The target was a DUF2958 domain-containing protein from Coriobacteriia, possibly a single domain of it.

Target sequence: MPSGPMDEGSEEMQKLVTKAIEGKAPALYETDIEGRDPFEAVAVAHYFSVFNGWDWYMTEYDPASRMAYGFVNGLEGEFGYFSIAEFEQANKAAGFELIERDAYWRPRRLSDIDRIG

Starting binder: GLSPREELRERAFRSRPFKRFLELRALIIAAFAAGEDPEEIVRAFRRPAERGIRVLARRLGISEEEARELLRESFRGLPPEYRELLERVISR

Modelled complex:
């Protein structure tokens, strides 16, 4: 069993932002294009929690701030920022993946996601 | 009627990139209020702020410096230490 909190970050916790995602994700603001429907932005990653039923669809990411932007489908669906660092902290505090990265996600436009519509 | 400057402020306030910047501002304020190191906050948010300024300037048909001026107006009423932090984030 893990011996303490310092070991949990290195012990098989799922990476929420892989190098592939970091390489694909537009920077913050890069999908904010005049005259373009924001739902045309591509969700490069999908996160979810089976405990509250929420989904987070990342359309932009900044490695320095560890902030993502995208569509958050919670009590209400809306665009917003969400912190990958906070997700990691919540998972570490819980000792399991309270918030999961969808390992089978293929990038697609927000407008093509049935759960959003 | 509204002056040209007042019309510009109204267009900015309703625009998506301005609203997104106010959300970034709220995140910066929250980080500072939570005790995060101001140097780390500036380092983390300067690049997103630069992009936001560029997008806002393009959307409004104004210079980046004029976009910065509009954003500074939104800092009025904040305590001096918050205004100083935000200025560092948006400055060149």

Every structure and every effect on binding described here was computed, and none was measured.

## Mutant 1: E23S and R51M

Together, E23S and R51M probably improved binding. On the binder's second helix, E23 had rested against target Y81, whereas the smaller serine only grazed F79, G80 and Y81. On the third helix, R51 had lain against target A27, and methionine instead met L28, a natural hydrophobic partner. Binder R47 also gained a salt bridge to target D62.

There were costs: binder E36 approached the like-charged target E86, binder R20 lost its salt bridge to D32, and backbone hydrogen bonds from P17 and F21 to target Y29 disappeared. Neither mutation could be credited alone. Both were kept in the reference, the best design so far.

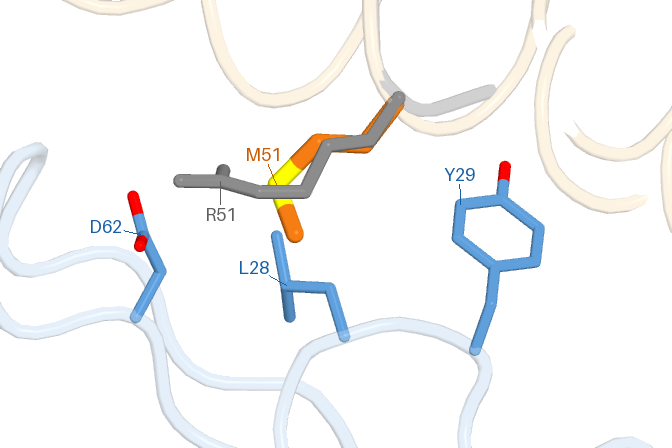
R51M near target L28, Y29 and D62, with the earlier binder overlaid on the new pose; old side chains are gray, new ones orange and target residues blue. Throughout, dashed lines are the polar contacts of just the one model drawn; some don't hold up in repeat predictions, and the text doesn't count them.

## Mutant 2: L27W

With L27W, binding fell sharply, according to the model. Leucine and tryptophan at this second-helix position both packed against target Y81, so the contacts did not explain the loss. The large, rigid indole may have fitted the space poorly. Leucine was retained.

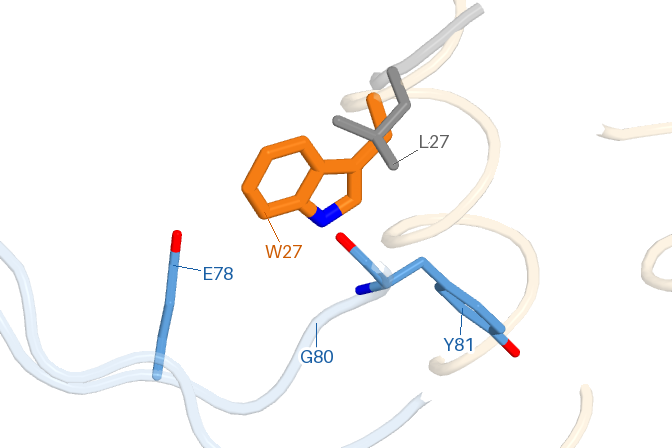
L27W beside target E78, G80 and Y81.

## Mutant 3: R16Y and R20L

When R16Y and R20L were modeled, the complex was severely destabilized. Binder R16 had formed a salt bridge with target D32, while R20 had paired with E60, hydrogen-bonded to Y81 and lain against Y29 and Y69. The mutant could not be placed reliably on the target. Removing both positive charges plausibly left the acidic patch without a partner, and neither mutation was kept.

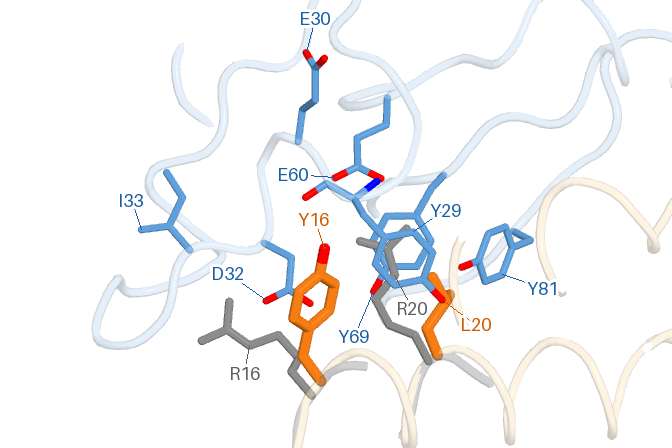
R16Y and R20L, overlaid on the reference pose, among target Y29, D32, E60, Y69 and Y81.

## Mutant 4: V55E

For V55E, the predicted consequence was much weaker binding. Valine on the third helix had covered part of target Y29, and with glutamate no dependable binding mode emerged. A carboxylate was presumably ill suited to an aromatic surface close to the acidic D32. Valine stayed.

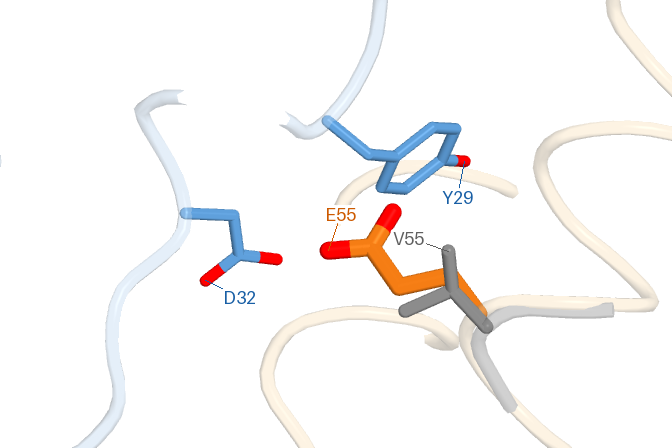
V55E, overlaid on the reference pose, near target Y29 and D32.

## Mutant 5: R20S

The R20S mutation was computed to be beneficial. Arginine had reached target Y29, Y69, E60 and Y81, whereas serine touched only Y81. However, binder R16, one helical turn away, exchanged its salt bridge with D32 for one with E60 and settled against Y29 and Y69. The small side chain apparently cleared room for R16 to take over the site. This mutant became the reference.

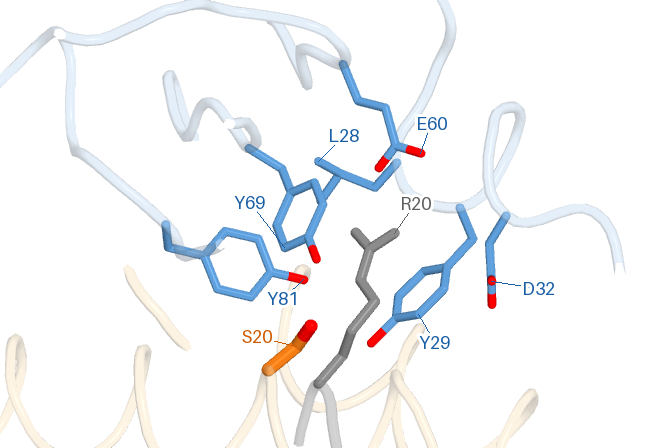
R20S with target Y29, D32, E60, Y69 and Y81.

## Mutant 6: L27I

L27I probably impaired binding. Isoleucine preserved the binder's contact with target Y81, leaving no obvious cause. Since tryptophan had also fallen short, the position seemed to depend on leucine's particular shape as well as its hydrophobicity. The reference was unchanged.

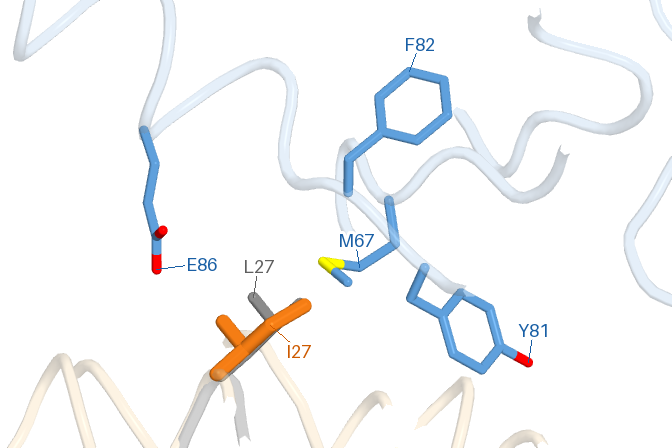
L27I near target M67, Y81, F82 and E86.

## Mutant 7: P48M and M51L

On introducing P48M and M51L into the third helix, modeled binding dropped. Proline had nestled among target L28, S65, M67 and Y81, and methionine traded S65 for D62. Leucine at 51 kept the contacts with L28 and Y29. Meanwhile, binder R47 no longer packed against target D62 and A64, perhaps displaced by the longer residue at 48. The blame could not be divided, and both mutations were discarded.

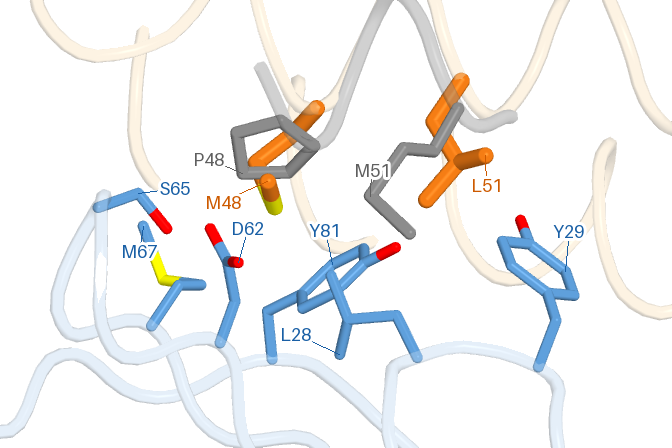
P48M and M51L among target L28, Y29, D62, S65, M67 and Y81.

## Mutant 8: R16K

Modeling R16K gave a far less stable complex. Lysine retained the salt bridge to target E60 and the contacts with D32 and Y69, but lost Y29. Binder S20 moved from Y81 to hydrogen-bond with Y69, and binder R59 lost its hydrogen bond to the D32 backbone. Charge alone was evidently insufficient: arginine's flat guanidinium group can also lie against aromatic rings, which may have mattered here. Arginine was kept.

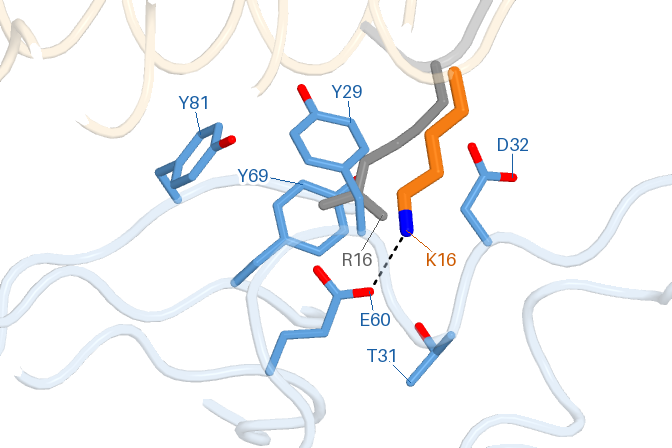
R16K with target Y29, D32, E60, Y69 and Y81.

## Mutant 9: R16W and F45I

Combining R16W with F45I worsened predicted binding greatly. Binder R16 had linked target E60 with the neighboring tyrosines, and F45 on the third helix had leaned on target M67. The mutant's position on the target was uncertain. Tryptophan could supply a flat surface but no salt bridge, a likely liability, although F45I may have contributed. Neither was adopted.

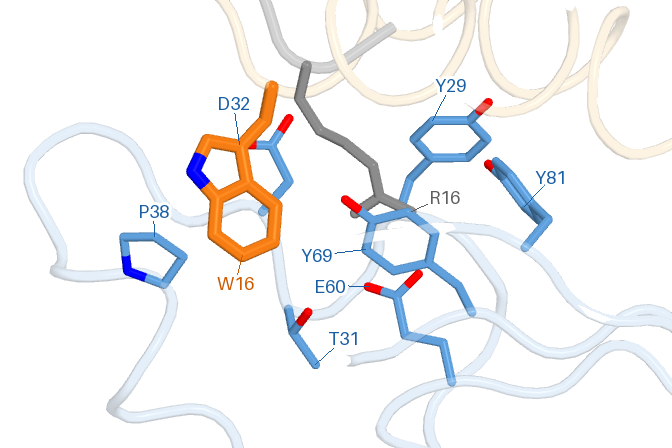
R16W near target Y29, D32, E60, Y69 and Y81.

## Mutant 10: F45Y

The computed effect of F45Y was negligible. Tyrosine maintained the packing against target M67 and added a hydrogen bond to E86. That bond may only have repaid the cost of taking water away from the two polar groups. The reference kept phenylalanine.

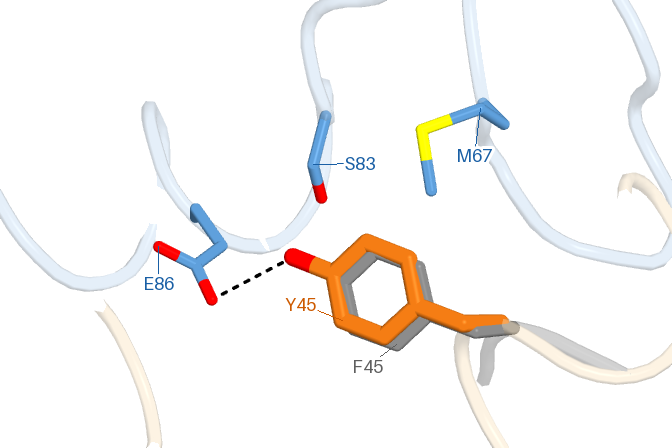
F45Y beside target M67, S83 and E86.

## Mutant 11: R16V and M51I

R16V with M51I probably weakened binding a great deal. No reliable arrangement was found to replace the contacts of binder R16 around target E60, or of M51 with L28 and Y29. Valine lacked both the reach and the charge of arginine, which could account for the result, but the effect of isoleucine remained unknown. Both were set aside.

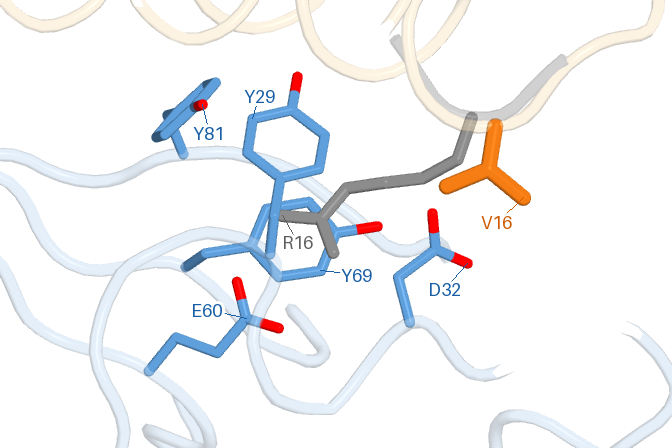
R16V, overlaid on the reference pose, near target Y29, D32, E60, Y69 and Y81.

## Mutant 12: L24V and V55T

With L24V and V55T, binding declined steeply in the model. On the second helix, L24 had spanned target M67 and Y81, while the shorter valine reached only Y81. Threonine at 55 still met target Y29, though with a hydroxyl in place of a methyl group. Binder S20 also parted from Y81, and P48 from S65. Both mutations plausibly thinned the hydrophobic packing, and neither was carried forward.

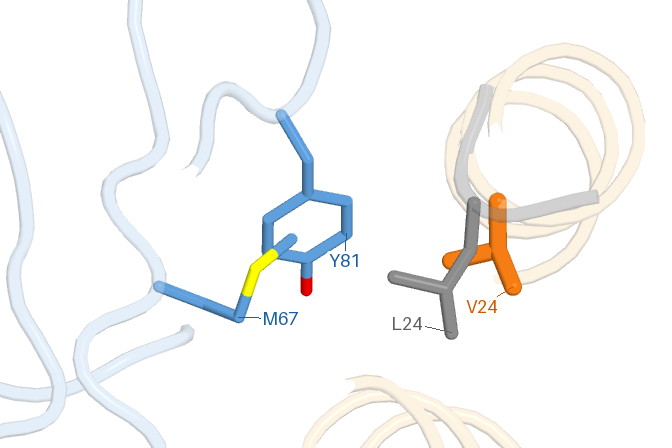
L24V beside target M67 and Y81.

## Mutant 13: L24I

When L24I was modeled, the complex was destabilized. Like valine, isoleucine held on to target Y81 but lost M67. Both residues branch next to the backbone, which suggested that leucine's more distant branch was what let it span the two partners. Leucine remained in the reference.

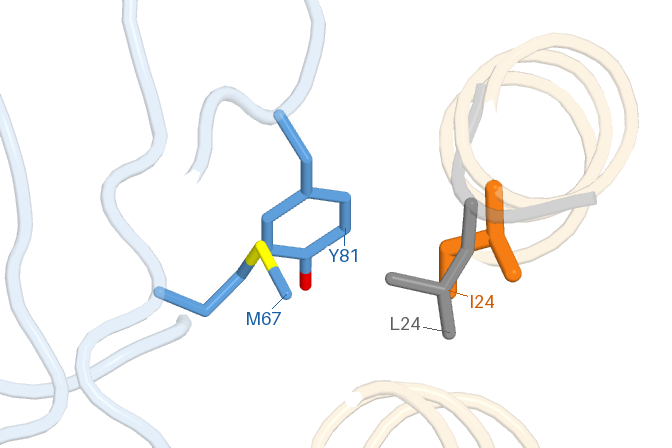
L24I beside target M67 and Y81.

## Mutant 14: R16I and P17H

For R16I together with P17H, the prediction was a large loss of binding. The original binder residues had both touched target Y29, with R16 also engaging D32, E60 and Y69. The mutant yielded no trustworthy complex. This agreed with every earlier replacement of R16, but revealed little about histidine at 17. The reference stood.

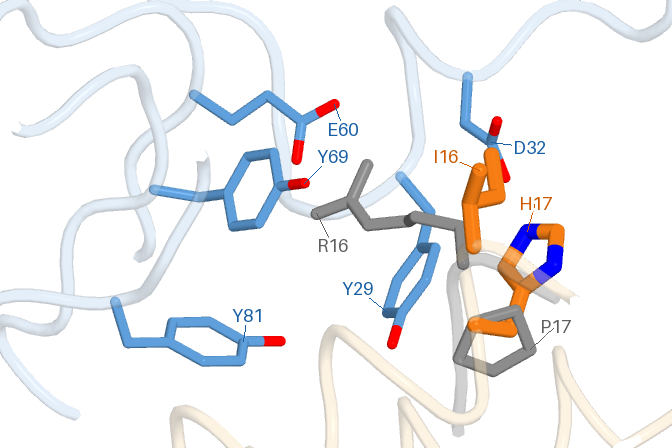
R16I and P17H, overlaid on the reference pose, near target Y29, D32, E60, Y69 and Y81.

## Mutant 15: L27R

L27R was computed to be strongly detrimental. Arginine formed a salt bridge with target E86, and binder E36 no longer sat close to that like charge. However, the packing of position 27 against Y81 was lost, as was that of binder R47 against A64. The better electrostatics apparently could not replace leucine's fit on the tyrosine, and the mutation was dropped.

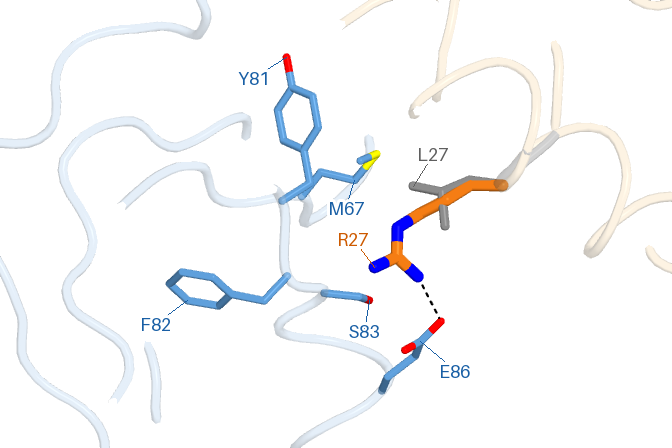
L27R near target M67, Y81, F82 and E86, with the earlier binder overlaid on the new pose.

## Mutant 16: G52F

G52F probably impaired binding severely. Glycine on the third helix had only brushed target Y29. Phenylalanine packed against it, but the binder shifted. New hydrogen bonds joined binder R16 to Y81 and S20 to Y29, and binder R11 paired with target E34. In exchange, binder S20, S23 and L24 lost their hold on Y81. The ring seemed to act as a wedge, and glycine was retained.

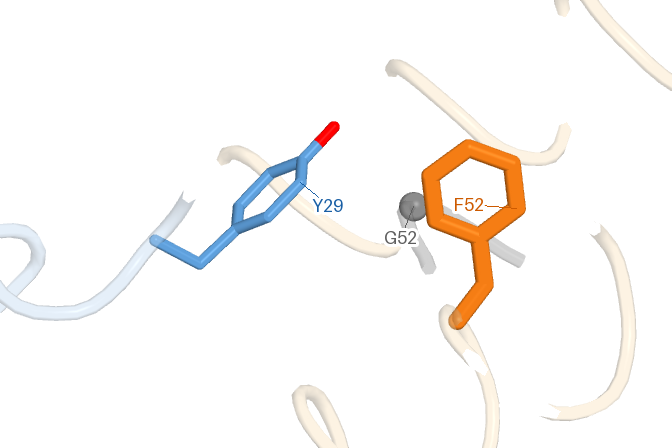
G52F beside target Y29.

## What the target favored

The best design was mutant 5, carrying R20S, E23S and R51M. It had a confidently modeled interface and was predicted to bind far better than the starting binder.

Final binder: GLSPREELRERAFRSRPFKSFLSLRALIIAAFAAGEDPEEIVRAFRRPAEMGIRVLARRLGISEEEARELLRESFRGLPPEYRELLERVISR

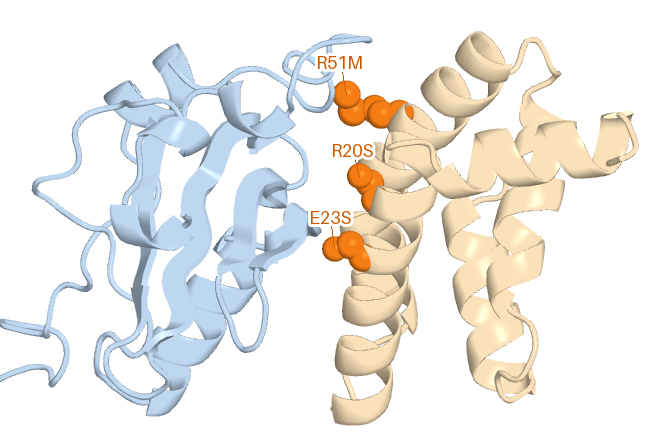
The final complex, with the target pale blue, the binder pale orange and side chains that differ from the start as orange spheres.

The predictions favored arginine at binder position 16, paired with target E60 and lying against Y29 and Y69, with a small serine at 20 to give it room. They favored leucines at 24 and 27 against target Y81, the former also reaching M67. Serine at 23, which hydrogen-bonded to the Y81 backbone in the final model, and methionine at 51 were supported only as a pair.

On the third helix, compact or nonpolar residues covered target L28, Y29 and M67: P48, M51, G52 and V55, with either phenylalanine or tyrosine at 45. Binder R47 and R59 added salt bridges to target D62 and D32, although neither was tested by mutation.

The predictions argued against replacing R16, even with lysine, and against β-branched residues at 24 or 27, bulk at 27 or 52, and negative charge at 55. They gave no reason to sacrifice a close hydrophobic fit for an extra polar contact.